Nanobody design against an AraC family transcriptional regulator from Vibrio atlanticus

Target sequence (possibly one domain of the protein): MNINVVDCKSTEILYSRGSGKYNDAAANAWGQLMPFVYSNRLIQPETIMIGISHDDPNITHVDNIRYDACATIVTEMELPEGIDRKTILGGKYAKALHKGTYEKLSEAYSYLLLKWLPDSGFELRDQPCFEVYLNRDPRRTKPENLKTEIYIPIK

Starting nanobody (both chains are numbered sequentially): EVQLQASGGGLVQAGGSLRLSCAASGRTSSIYAMAWFRQAPGKEREFVTAIMGSDGTTSYTDSVKGRFTISRDNAKNTVYLEMNSLKPEDTAVYYCATSNYFLGPFFLFDEEYDYWGQGTQVTVSS

Predicted complex (target, then binder):
């Protein structure tokens, strides 16, 4: 896994939150956000889709696990219930490329947080980790060849 | 491999109702998401609704919210689309599709679905 230390700018996003088991929470969050932003033509070629996993499923009760489905969209439009604005704070991140299915992202996070980070000399910042979905046309890419960037906030 | 059989289309007057069915067979235990797409004459195929994950999370395109309801019967490996308050704009061939994978934000794009039914015609007259 290629891991690079990068400096990111703060990024304004629209998001929707799901809760529960991460795959179901993510399906719920994307299911709320995407019809709204797509039908209102808010998606541009430069728009980035971001997932934020706020909680460790090994520690946090499943009913309290939170996932944010995010898109880098800035708009003055009135937002429906369940969709809000926030900023993903910039700063120093460890960026890692995950090549594989979305279901295997938890293994990539575990490696980064439990094995790479302790040996890296860096420490976590009090910000959430997030992932960037790179494939806009996964049909051209077998599931095992999908690409997702994982961002770990470090100091 | 998954095979899909869509049915339940027909001719209905505006304001009427229809119920579509999509029955899956084959390796159905791996299905993560089932969706309905539609294609009106001269238009691109568009997302209508999906039911996803173990919790049965649903999503709807804005033009059908409040009128259409997706549901599934996991014992029969079948999804249903209840269509109420039908409008002439709902006239299309309706296709069901499945994915064995979590699609993240991309669940509304038809190219993400690997298995497709043959479609069923819905015609709404004024």

All structures and outcomes here are model predictions, and experiments might show something different.

Round 1. The change was Y to H at position 32, in CDR1, where the tyrosine grazed target N23 and A27. When it was introduced into the starting design, the initial reference, predicted binding weakened. H32 made no lasting contact, perhaps because the smaller ring fell short of the target helix. The change was dropped.

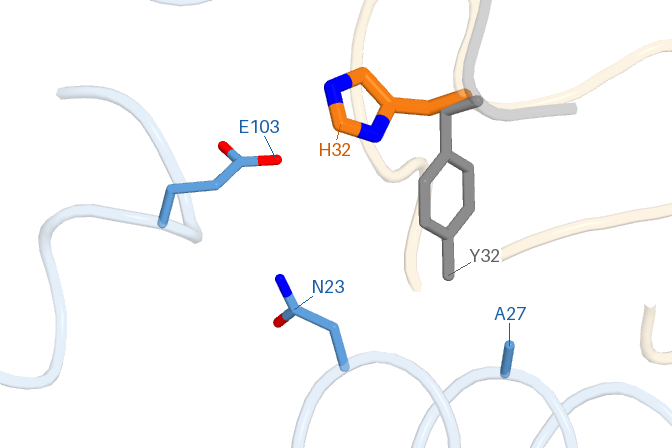
Y to H at position 32 with target N23, A27 and E103, showing the old side chain in gray, the new one in orange and target residues in blue. Throughout, dashed lines are the polar contacts of just the one model drawn; the text counts only contacts that most of the models share.

Round 2. The change was T to S at position 57, in CDR2, where the threonine lay against target A27 and N28. For this binder, it helped predicted binding. S57 touched the same residues, so the contacts did not explain the gain, though shedding a methyl group may have eased the fit against the helix. This design became the reference.

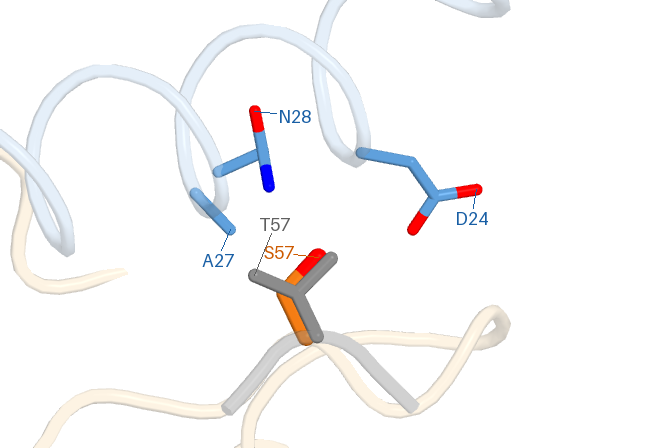
T to S at position 57, with target D24, A27 and N28.

Round 3. The changes were D to K at position 55 in CDR2 and, in CDR3, P to F at 105, F to Q at 107 and D to W at 114. D55 made a backbone hydrogen bond to target D24 despite their like charges. P105 sat against target W30, M34, M49 and Y133, F107 covered target W30, G31 and M34, and D114 had no stable partner. After these changes, the binder showed a large loss in predicted affinity. It could not be placed reliably on the target. Disturbing the hydrophobic contacts at 105 and 107 was a plausible cause, though no change was isolated. None was kept.

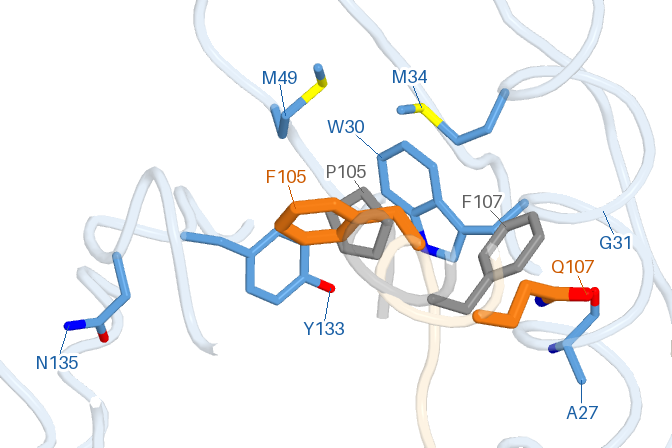
P to F at position 105 and F to Q at 107, with target W30, G31, M34, M49 and Y133.

Round 4. The changes were P to L at position 105 and F to I at 109, both in CDR3. The proline occupied the patch formed by target W30, M34, M49 and Y133, and F109 rested on target Y38. The predicted verdict was a large loss. No dependable binding pose emerged. Both replacements were hydrophobic, suggesting that proline's rigid shape, the aromatic ring at 109, or both mattered beyond greasiness alone. The reference stood.

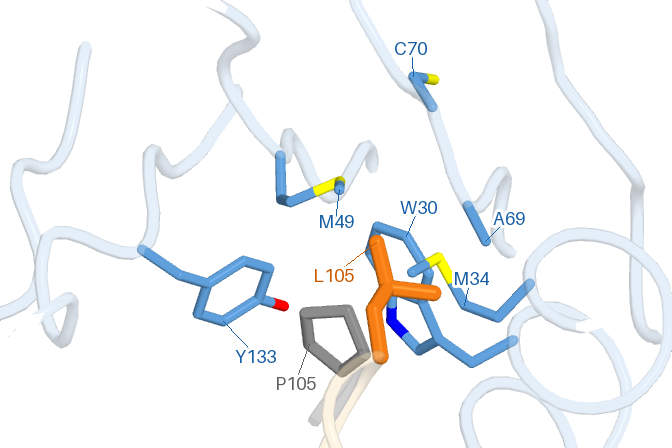
P to L at position 105, with the variant laid onto the earlier design's pose beside target W30, M34, M49 and Y133.

Round 5. The change was M to L at position 52, in CDR2, where the methionine only brushed target A27. When it was introduced into the reference, modelled binding weakened. L52 touched A27 just as lightly, leaving no explanation in the contacts. The reference kept its methionine.

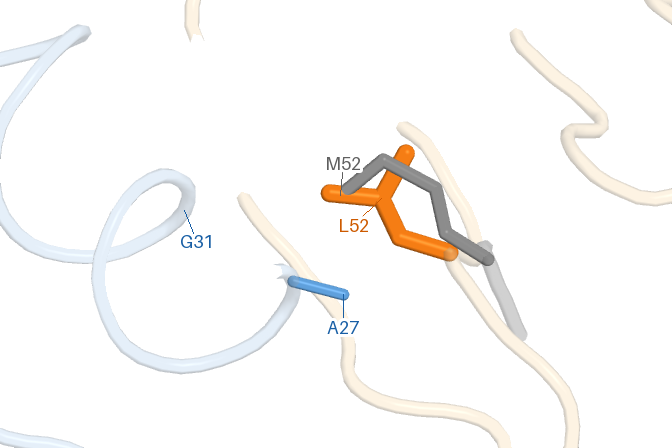
M to L at position 52, with target A27 and G31.

Round 6. The changes were M to L at position 52, D to G at 55, D to E at 110 and D to A at 114. M52 grazed target A27 and D55 lay against target D24, while the two CDR3 aspartates had no steady partners. For this binder, the set helped predicted binding. L52 now settled against A27, and G55 kept the backbone hydrogen bond to D24, although binder S54 lost its own backbone bond there. E110 and A114 stayed clear of the target. Binder F102 gained contact with target E103, and binder L108 with target P35. Relief of charge repulsion at D24 was a plausible reason, but it was not tested separately. Since leucine alone had hurt, its effect apparently depended on the other changes or was outweighed by them. All four entered the new reference.

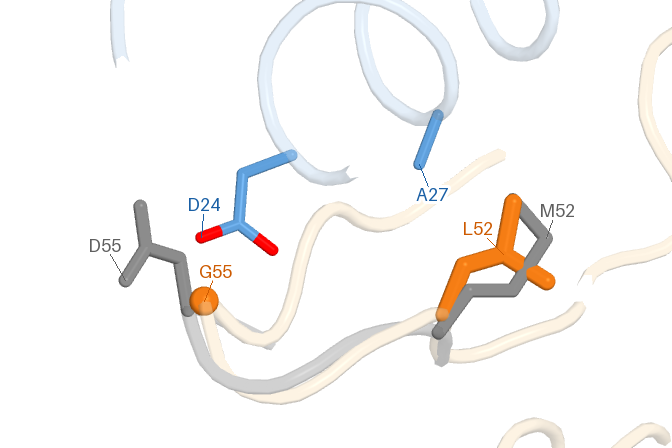
D to G at position 55 and M to L at 52, with target D24 and A27.

Round 7. The changes were S to P at position 54, G to Y at 104, P to F at 105 and L to N at 108. S54 hydrogen-bonded to target D24, and G104 lightly touched target W30 and Y102. P105 held its hydrophobic patch, and L108 lay on target M34, P35 and Y38. After these changes, the binder showed a large loss in computed affinity. It adopted a different pose, with both new aromatic rings against target W30 and Y133, P54 out of contact, and N108 only skimming target G31 and P35. The added bulk may have displaced the loop while useful contacts at 54 and 108 were given up. The set was discarded.

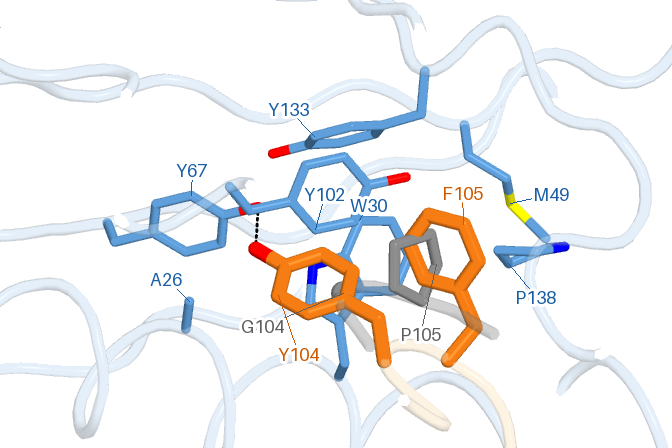
P to F at position 105 and G to Y at 104, with target W30, M49, Y102, Y133 and P138.

Round 8. The change was F to Y at position 102, in CDR3. The phenylalanine contacted target A26, A27, Y102 and E103, with a backbone hydrogen bond to E103. The predicted verdict was neutral. The binder's new tyrosine kept that bond and the contact with target Y102 but lost the other packing. The added hydroxyl seemed tolerated without offering any benefit, and the reference retained F102.

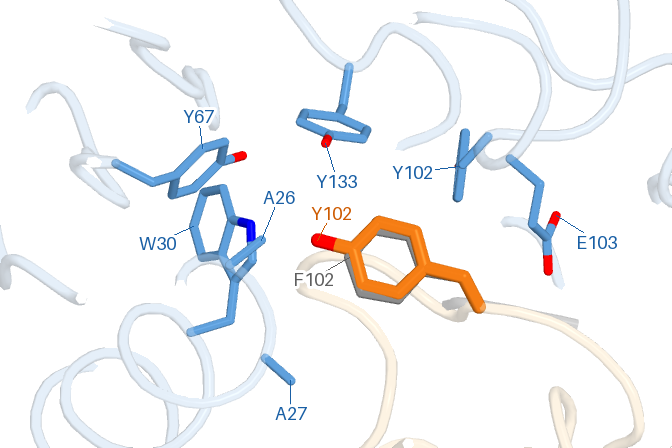
F to Y at position 102, with target A26, A27, Y102 and E103.

Round 9. The change was Y to W at position 32, where the CDR1 tyrosine sat at the edge of target N23 and A27. When it was introduced into the reference, predicted binding was essentially unchanged. W32 leaned on A27, and binder T61 gained a hydrogen bond to target S39. Taken with the histidine result, this suggested that a ring of tyrosine's size sufficed. Y32 stayed.

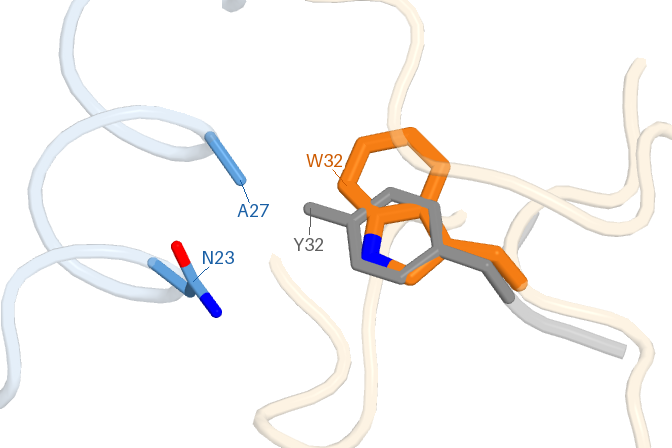
Y to W at position 32, with target N23 and A27.

Round 10. The changes, all in CDR3, were F to M at position 102, L to W at 103, G to W at 104 and P to I at 105. F102 bridged target A26, A27, Y102 and E103. L103 and G104 grazed target Y102, G104 also grazed target W30, and P105 lay in its usual patch. For this binder, the set greatly hindered predicted binding. W103 reached target T141 and L146, and W104 spread from target Y22 to W30 and Y133. However, M102 retained only A27, I105 lost target M49, and binder F106 left target Y133. The new contacts probably came at the expense of the loop's close fit. The reference was unchanged.

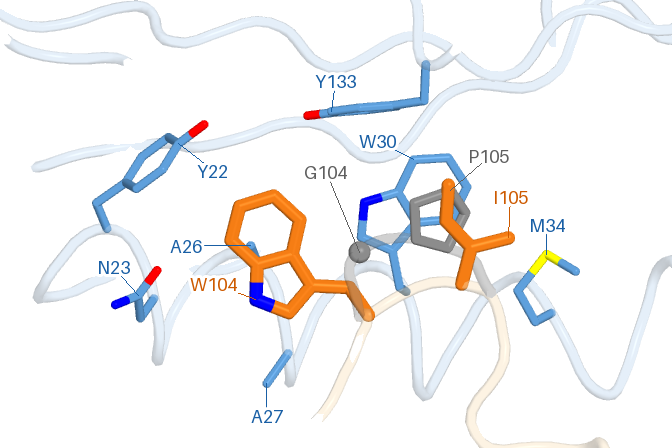
G to W at position 104 and P to I at 105, with target Y22, A26, W30, M34 and Y133.

Round 11. The change was L to P at position 52, where the CDR2 leucine rested on target A27. After it, the binder showed a loss in expected affinity. P52 scarcely reached A27, and binder S57, F102 and F106 lost contact with target A27, E103 and N135, respectively. Proline's restricted backbone may have reshaped CDR2 and shifted its neighbours. L52 remained.

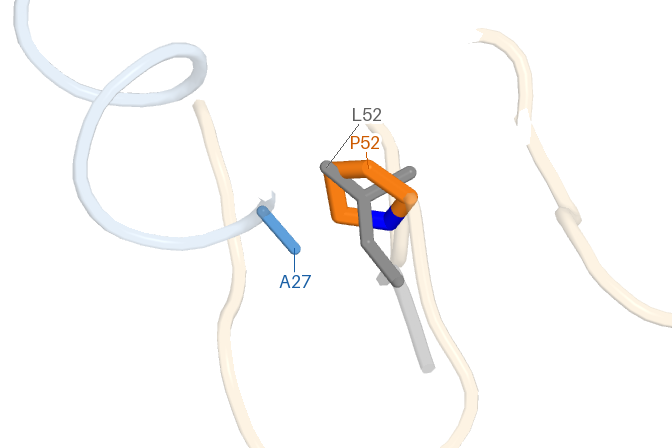
L to P at position 52, with target A27.

Round 12. The changes were L to F at position 52, S to D at 54, G to D at 55 and F to Y at 102. L52 lay on target A27, S54 and G55 hydrogen-bonded to target D24, and F102 touched target A26, A27, Y102 and E103. The predicted verdict was a large loss. Both hydrogen bonds to D24 vanished, D55 put a negative charge beside it, and F52 only brushed A27. The new tyrosine lost its hold on E103. Because that change had been neutral alone, CDR2 was the likelier source, possibly through repulsion from D24. Nothing was carried forward.

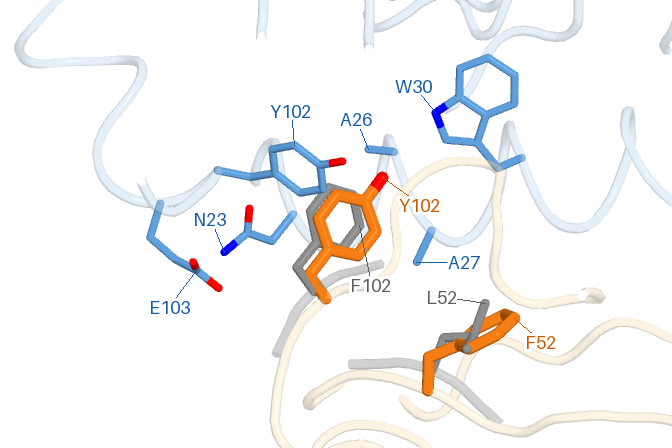
F to Y at position 102 and L to F at 52, with target A26, A27, Y102 and E103.

Round 13. The changes were G to S at position 55, S to N at 57, F to E at 106 and E to W at 112. G55 made a backbone bond to target D24, and S57 touched target A27 and N28. F106 lay across target Y133, N135 and R136, while E112 grazed target D137. When the set was introduced into the reference, modelled binding weakened sharply. S55 and N57 added hydrogen bonds to D24, and W112 met target N135, P138 and L146, but E106 only skimmed target Y102 and N135. Trading an aromatic ring for a charge at 106 may have outweighed the additions. The set was dropped.

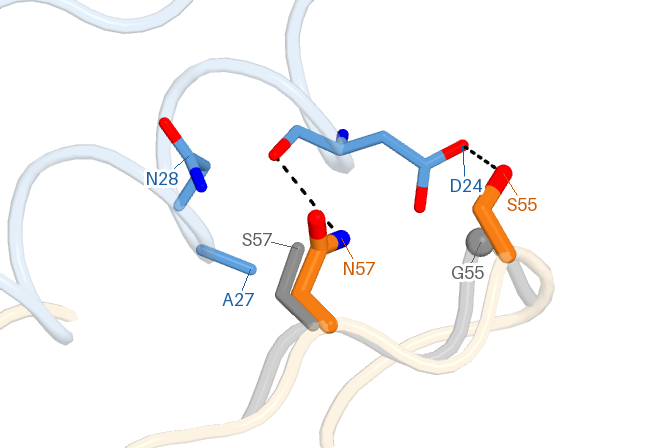
S to N at position 57 and G to S at 55, with target D24, A27 and N28.

Round 14. The changes were A to I at position 33, in CDR1, and F to Y at 109, in CDR3. A33 had no steady target contact, and F109 rested on target Y38. For this binder, the pair helped predicted binding. Y109 stayed on Y38 and I33 remained out of contact, while binder F102, F106 and F107 lost target E103, N135 and P35, respectively. The contacts did not account for the gain. Isoleucine might have supported the loops internally, or the hydroxyl might have suited the interface edge. Both changes entered the reference.

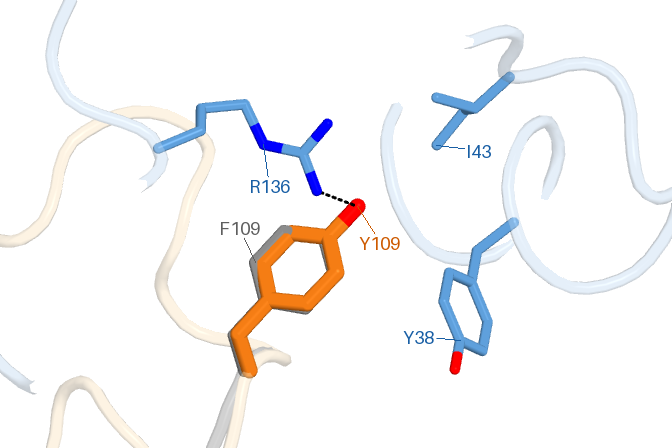
F to Y at position 109, with target Y38, I43 and R136.

Round 15. The change was F to V at position 107, where the CDR3 ring covered target W30, G31 and M34. After it, the binder showed a large loss in predicted affinity. V107 barely reached W30 and M34. Binder P105, Y109 and S57 lost target M34, Y38 and A27, respectively, and new contacts at binder positions 54, 106 and 108 did not compensate. A glycine leaves room on a helix face, which a flat ring probably filled far better than valine could. F107 was kept.

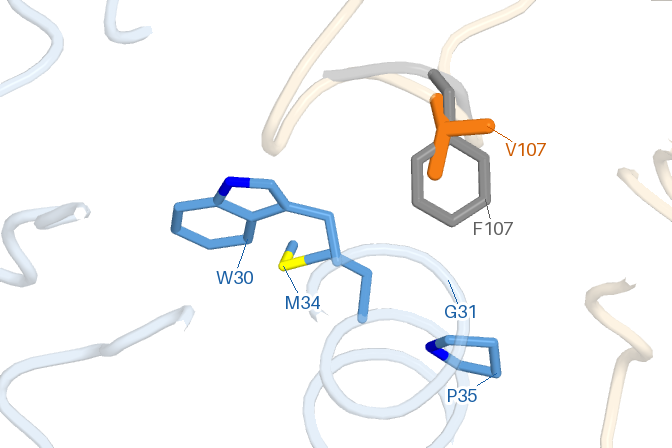
F to V at position 107, with target W30, G31, M34 and P35.

The best design overall came from round 14 and carried I33, L52, S57, G55, E110, A114 and Y109. It was predicted to bind far better than the starting nanobody, with a confidently modelled interface.

Final sequence: EVQLQASGGGLVQAGGSLRLSCAASGRTSSIYIMAWFRQAPGKEREFVTAILGSGGSTSYTDSVKGRFTISRDNAKNTVYLEMNSLKPEDTAVYYCATSNYFLGPFFLYEEEYAYWGQGTQVTVSS

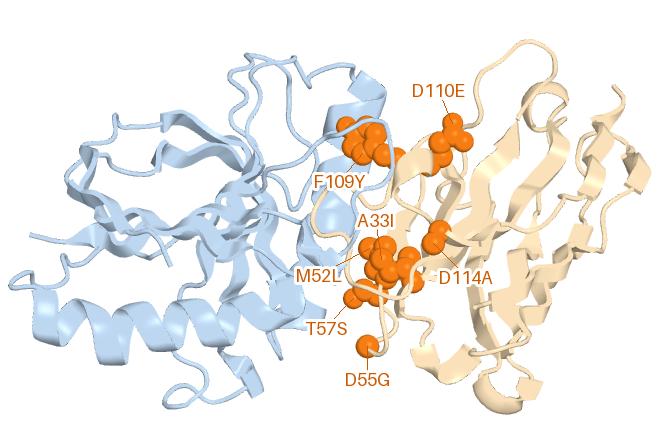
The whole final complex, with the target in pale blue, the binder in pale orange and side chains that differ from the start as orange spheres.

The predictions favored a hydrophobic CDR3 fitted closely to the target helix bearing W30, G31, M34 and Y38, and to nearby strand residues M49 and Y133. On the binder, F107 had the clearest support, from a single change. They also favored keeping G104 small, P105 rigid, F106 aromatic and L108 nonpolar, although these were only altered in groups. Position 109 suited an aromatic ring against target Y38, and position 102 accepted F or Y against target Y102. The final interface also had binder Y101 on target P143, S59 hydrogen-bonded to the target G31 backbone, and framework D62 against target S39, none of which was varied.

Around target D24, A27 and N28, the predictions favored a small serine at binder position 57, Y or W at 32, and leucine at 52 in the company of G55 and the other round 6 changes. They argued against proline at 52, acidic side chains near target D24, bulky residues at 104 and 105, and small or polar replacements at 106 to 108. Extra contacts elsewhere did not rescue designs that disturbed this CDR3 core.